# Reading an antibody interface on a Plasmodium ubiquitin-like domain

A glutamate stands out from a loop of our target, a ubiquitin-like domain-containing protein from Plasmodium, offering a negative charge beside a patch of hydrophobic side chains. What should an antibody bring to such a surface?

Target sequence: MAHFFKGSISLPMEEDKKNKNIENEEQIKILFHLPNGDIETVYENLSIEVGYLKLKLSKSLQKPYDKFNLLYNNNIMIDPLSIIDIIKAKRESIDIYVNFIE

Starting antibody Fv: VH: QVQLVQSGAEVKKPGSSVKVSCKASGYTFDLLVISWVRQAPGQGLEWMGRIIIISDRTNYAQKFQGRVTITADKSTSTAYMELSSLRSEDTAVYYCARTDVRKPSGYALDYWGQGTTVTVSS VL: QSVLTQPPSASGTPGQRVTISCSGSSSNTGPPYINWYQQLPGTAPKLLIYDNNKRPRGVPDRFSGSKSGTSASLAISGLQSEDEADYYCAAYDVSLSAWVFGGGIKLTVL

All structures and outcomes here come from computational prediction, and none has been confirmed by experiment. Numbering runs sequentially along each chain. Antibody residues are marked VH or VL, and unmarked residues belong to the target.

At the start, that glutamate, Glu49, forms a salt bridge with VH Arg50 and hydrogen bonds with VL Tyr92 and VL Ser97. VH Ser55 hydrogen bonds to Asp85, VH Arg57 rests against Ile84, and VH Tyr107 lies over Asp79 and Pro80. CDR-L1 covers Tyr65, while CDR-L3 meets Tyr52. Each trial makes a mutation in the parent sequence, meaning the best design so far, and is compared with it.

## Trial 1

Problem: What happens if we mutate VH arginine 102 to glycine in CDR-H3?

Solution: Predicted binding is about the same, so the parent sequence stays. The arginine only grazes Ile78, and glycine makes no lasting contact in the shifted pose. The long, charged side chain appears dispensable.

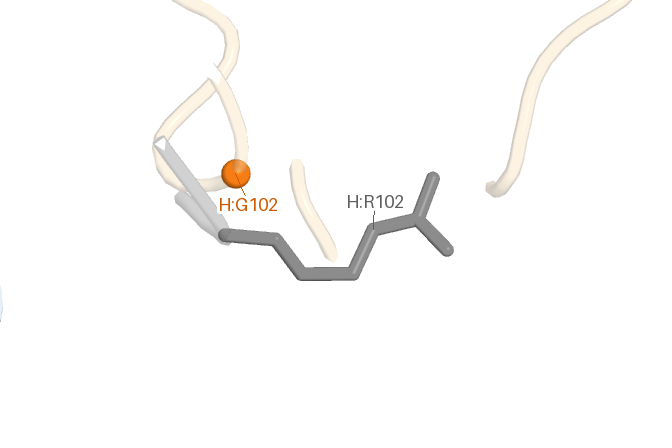
VH arginine 102 to glycine, with the old side chain gray and the new one orange; target residues, blue in these close-ups, are too distant to appear here. Only one of the repeated predictions is pictured each time, with dashes for its possible hydrogen bonds; the text counts only contacts that most of the models share.

## Trial 2

Problem: In CDR-L3, what comes of changing VL serine 97 to histidine?

Solution: The variant is predicted to bind much as before and is not kept. Histidine preserves the hydrogen bond to Glu49 and adds packing against it as the pose shifts. Either polar side chain seems to serve.

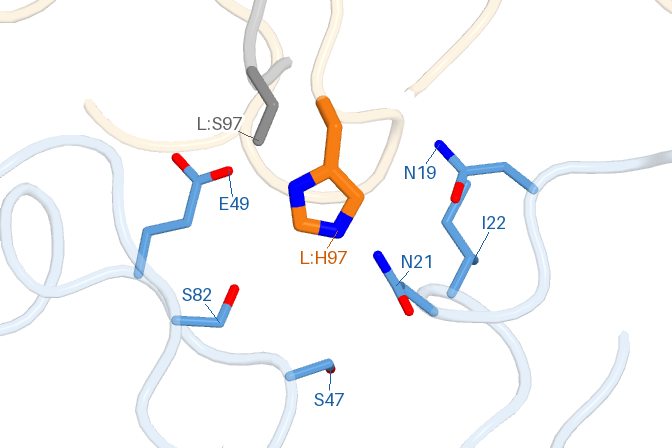
VL serine 97 to histidine, with target residues including Ser47, Glu49 and Ser82.

## Trial 3

Problem: How does a negative charge in CDR-L1 fare, with VL threonine 29 to aspartate?

Solution: Modelled binding hardly changes, and threonine stays. The pose moves, exchanging a faint contact with Leu55 for faint contacts with Met1 and Ala2. Neither side chain engages the target firmly.

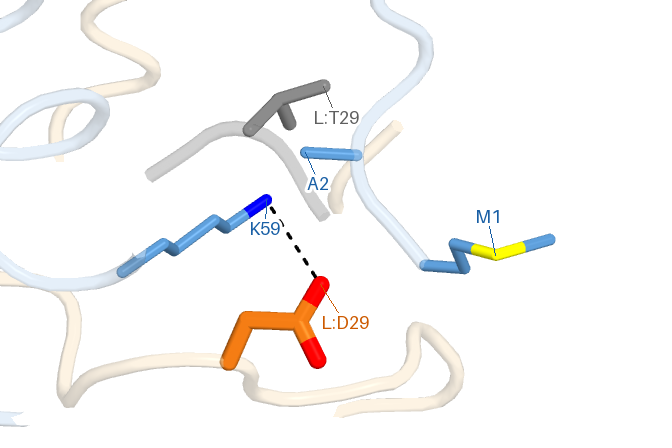
VL threonine 29 to aspartate near Met1, Ala2 and Lys59, with the old binder overlaid on the new pose.

## Trial 4

Problem: Suppose we shorten VH isoleucine 52 to alanine in CDR-H2. What follows?

Solution: This variant is predicted to bind more weakly, so we retain isoleucine. It lightly touches Pro80, Leu81 and Asp85, and its bulk may fill space or support the loop. The alanine variant has no reliable pose against which to check that idea.

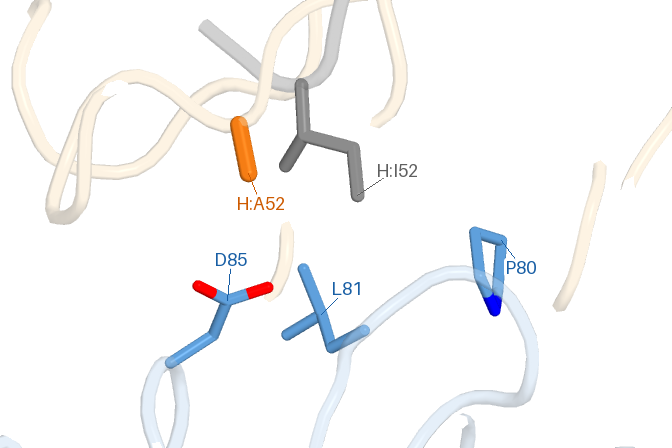
VH isoleucine 52 to alanine, with Pro80, Leu81 and Asp85.

## Trial 5

Problem: What does VH arginine 57 to isoleucine do in the same loop?

Solution: Weaker binding is predicted, and the mutation is dropped. Arginine lies against Ile84, which might seem a natural partner for another isoleucine, yet the variant cannot be placed with confidence. Perhaps reach or charge matters here.

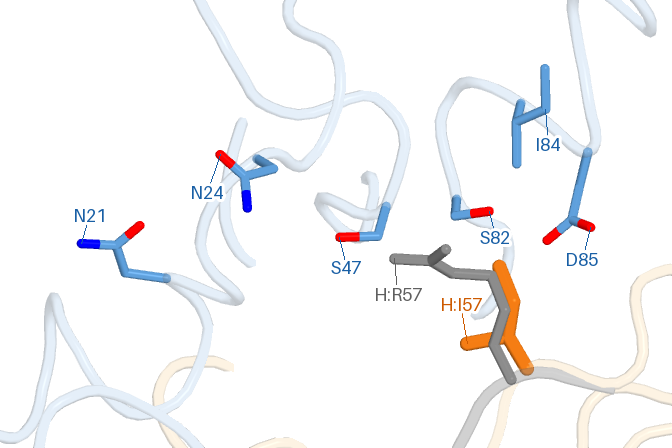
VH arginine 57 to isoleucine, with Ser82, Ile84 and Asp85 among the target residues.

## Trial 6

Problem: Back in CDR-L1, what would you expect from VL glycine 30 to glutamate?

Solution: Predicted affinity holds level, and the parent sequence stands. Although the pose shifts, both residues merely brush Leu55, suggesting room for a side chain but little for it to do.

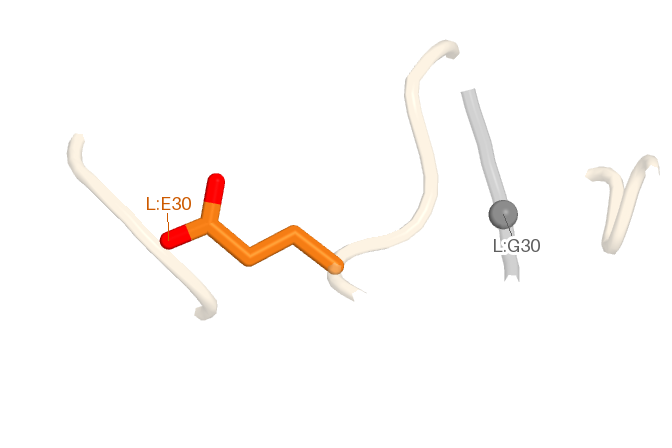
VL glycine 30 to glutamate, with the old binder overlaid on the new pose and no target residue near enough to draw.

## Trial 7

Problem: How does a neutral, polar replacement, VH arginine 57 to asparagine, compare?

Solution: The antibody is predicted to bind more weakly, so arginine remains. No dependable pose emerges. Asparagine can form hydrogen bonds, but it lacks the charge and may be too short to reach Ile84 as arginine does.

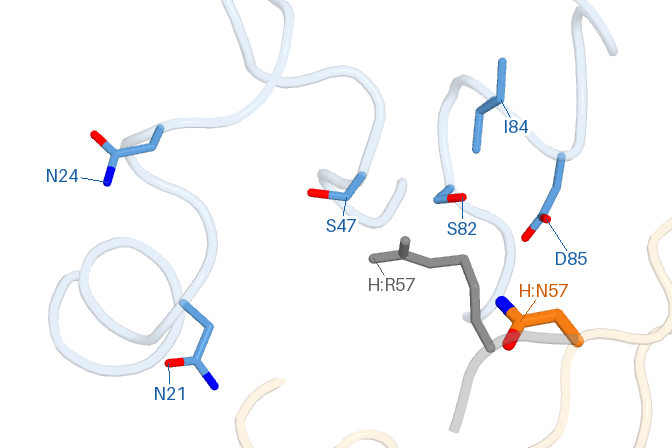
VH arginine 57 to asparagine, with target residues including Ser47, Ile84 and Asp85.

## Trial 8

Problem: One position along CDR-H2, what about VH threonine 58 to isoleucine?

Solution: Computed binding is essentially unchanged, and we keep threonine. It has no persistent target contact, and isoleucine only skims Asn21 in a shifted pose. The added hydrophobic surface probably goes unused.

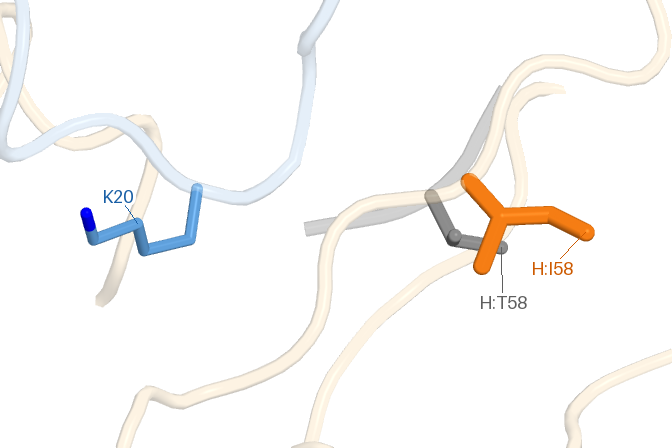
VH threonine 58 to isoleucine, with Lys20.

## Trial 9

Problem: What does an aromatic ring bring, with VH arginine 57 to tyrosine?

Solution: It is predicted to weaken binding and is set aside. The pose is too uncertain to show whether the ring takes over the packing against Ile84. Size alone apparently cannot replace arginine's flexible chain and positive tip.

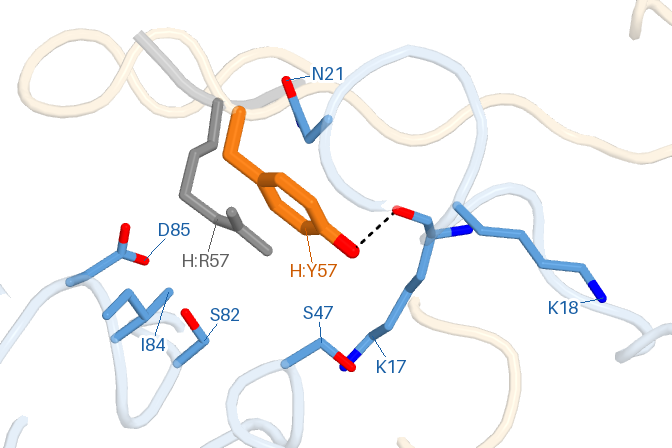
VH arginine 57 to tyrosine, with target residues including Ser82, Ile84 and Asp85.

## Trial 10

Problem: In CDR-H3, what is the effect of VH valine 101 to leucine?

Solution: The variant is predicted to bind more tightly and becomes the parent sequence. Valine scarcely reaches Ile78 and Leu81, whereas leucine settles against Ile78 and Pro80 as the pose adjusts. An extra carbon plausibly lets it fit more closely against this hydrophobic loop and shield it from water.

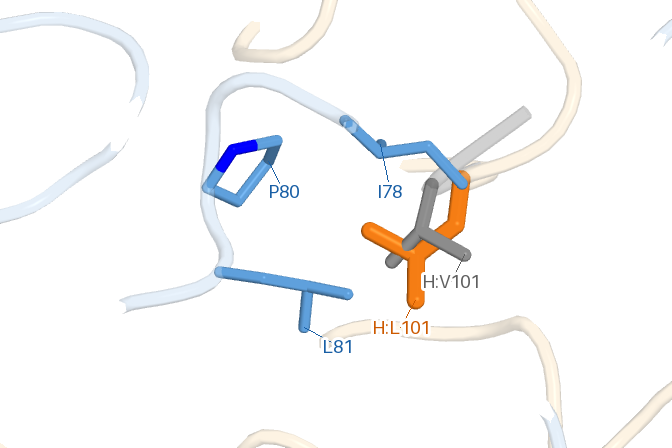
VH valine 101 to leucine beside Ile78, Pro80 and Leu81, with the old binder overlaid on the new pose.

## Trial 11

Problem: On this new background, how does VH arginine 57 to threonine fare?

Solution: It is predicted to bind far more weakly and is discarded. In the parent sequence, arginine now forms a salt bridge with Asp85 as well as touching Ile84. The threonine variant yields no trustworthy pose, but a short, neutral side chain cannot supply that bridge, which may explain the size of the loss.

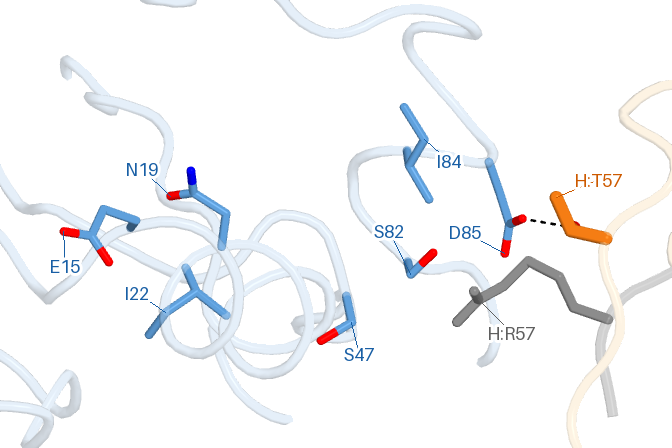
VH arginine 57 to threonine, with Ile84 and Asp85 among the target residues.

## Trial 12

Problem: What if we make CDR-L1 more flexible, changing VL proline 31 to glycine?

Solution: Little changes in predicted binding, so proline stays. Its light touch on Leu55 and Tyr65 reduces to Leu55 alone. VH Arg57 also loses its packing against Ile84, hinting that this contact is not the whole of that arginine's value.

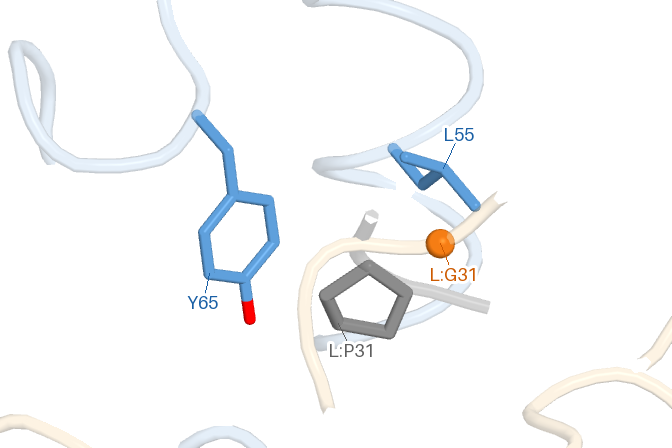
VL proline 31 to glycine, with Leu55 and Tyr65.

## Trial 13

Problem: In CDR-H1, what follows from VH leucine 31 to isoleucine?

Solution: The two are predicted to bind about equally, and leucine is retained. It rests on Phe4, while isoleucine has no stable contact in the altered pose. This contact near the target's N terminus seems to contribute little.

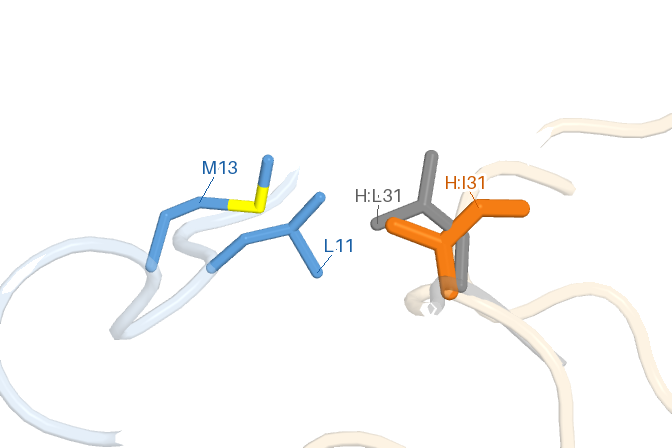
VH leucine 31 to isoleucine near Leu11 and Met13, with the old binder overlaid on the new pose.

## Trial 14

Problem: How does CDR-H3 respond to VH proline 104 to tyrosine?

Solution: Tighter binding is predicted, and the mutation joins VH Leu101 in the parent sequence. Neither residue holds a steady contact with the target, so the contacts do not explain the gain. The pose shifts, and removing proline's backbone constraint might let the loop settle differently.

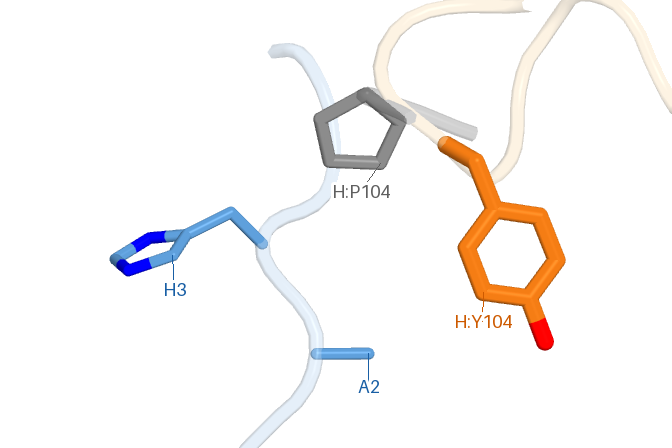
VH proline 104 to tyrosine near Ala2 and His3, with the old binder overlaid on the new pose.

## Trial 15

Problem: What do you expect from VH serine 55 to glutamate in CDR-H2?

Solution: The variant is predicted to bind more weakly, and serine stays. Glutamate still packs against Asp85, but replaces serine's hydrogen bond with a close approach of negative charges. That repulsion may outweigh its new salt bridge with Lys88.

The shifted pose complicates the explanation. VH Arg50 gains a hydrogen bond to the Pro80 backbone and VH Ile52 meets Leu81, while VH Arg57 moves its packing from Ile84 to Asp85. VH Tyr107 loses the hydrogen bond and packing it now has with Glu49.

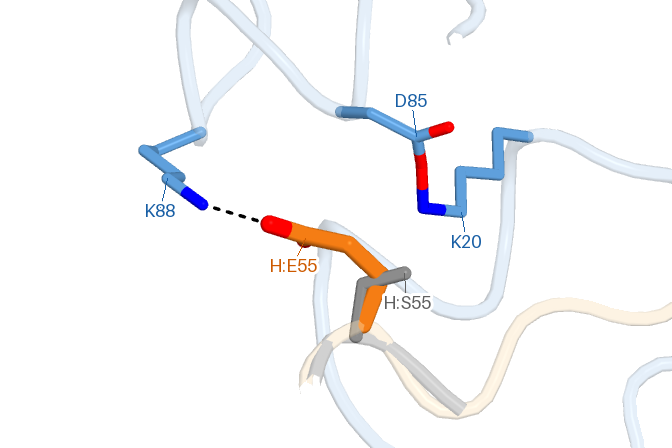
VH serine 55 to glutamate with Lys20, Asp85 and Lys88, the old binder overlaid on the new pose.

## Trial 16

Problem: What happens when we take VL tyrosine 33 to glycine in CDR-L1?

Solution: The antibody is predicted to bind more tightly, so this mutation is carried forward too. Tyrosine leans on Tyr65, and glycine has no lasting contact, but the pose shifts and VL Pro31 gains packing against Leu55. Removing the ring may let the loop sit better against the target's helix.

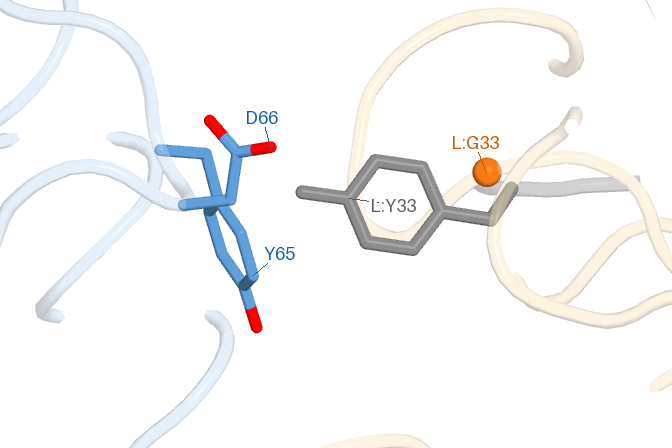
VL tyrosine 33 to glycine, with Tyr65 and Asp66.

## Trial 17

Problem: In CDR-L3, how does VL valine 94 to tyrosine compare?

Solution: Predicted binding weakens, and we keep valine. It nestles against Gly51, Tyr52 and Leu55, whereas tyrosine trades Leu55 for Glu49. As the pose moves, VH Tyr107 loses its hydrogen bond to the Asp79 backbone and VL Ser95 its packing on Tyr52. New contacts, VH Val33 with Pro80 and VH Ile54 with Met13, apparently fail to compensate. The ring may be too large for this spot.

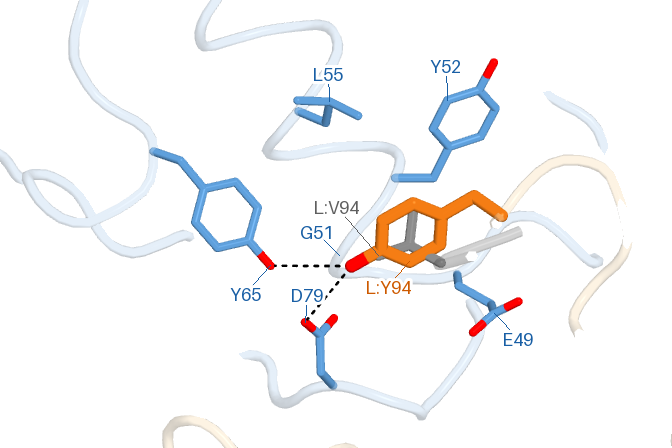
VL valine 94 to tyrosine, with target residues including Glu49, Gly51, Tyr52 and Leu55.

## Trial 18

Problem: What results from VH arginine 50 to asparagine in CDR-H2?

Solution: This variant is predicted to bind far more weakly, leaving the parent sequence in place. Arginine forms the salt bridge with Glu49, and asparagine has neither its charge nor its length. Losing that pairing is the likely cause, though the variant's pose remains unresolved.

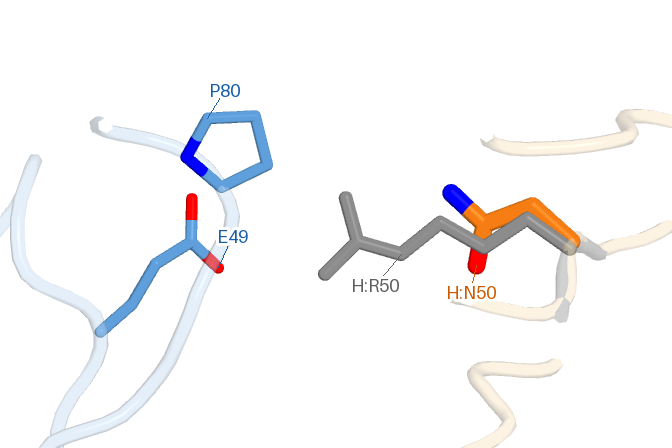
VH arginine 50 to asparagine with Glu49 and Pro80, the variant overlaid on the earlier design's pose.

## What does this target want?

The best design of the series: VH: QVQLVQSGAEVKKPGSSVKVSCKASGYTFDLLVISWVRQAPGQGLEWMGRIIIISDRTNYAQKFQGRVTITADKSTSTAYMELSSLRSEDTAVYYCARTDLRKYSGYALDYWGQGTTVTVSS VL: QSVLTQPPSASGTPGQRVTISCSGSSSNTGPPGINWYQQLPGTAPKLLIYDNNKRPRGVPDRFSGSKSGTSASLAISGLQSEDEADYYCAAYDVSLSAWVFGGGIKLTVL

It combines VH valine 101 to leucine, VH proline 104 to tyrosine and VL tyrosine 33 to glycine. It is predicted to bind far more tightly than the start, with moderate confidence in the modelled interface.

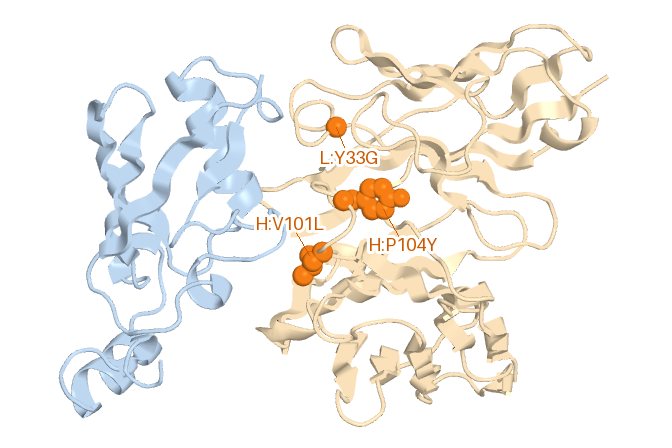
The whole final complex, with the target pale blue, the antibody pale orange and the side chains that differ from the start as orange spheres.

The predictions favor long, positive side chains facing the target's acids: VH Arg50 at Glu49, and VH Arg57 at Asp85 and Ile84. Neutral hydrogen bond donors complete these sites, with VH Tyr107, VL Tyr92 and VL Ser97 around Glu49, and VH Ser55 at Asp85.

On the hydrophobic surfaces, they favor aliphatic side chains of matching size: VH Leu101 against Ile78, Pro80 and Leu81, VH Ile52 nearby, and compact VL Val94 against Gly51, Tyr52 and Leu55. They also prefer VH Tyr104 and VL Gly33, possibly through loop shape, since neither holds a steady target contact.

What should we avoid? The predictions argue against replacing either interface arginine with a neutral residue, placing an acid beside Asp85, trimming VH Ile52 to alanine, or putting a bulky ring in place of VL Val94.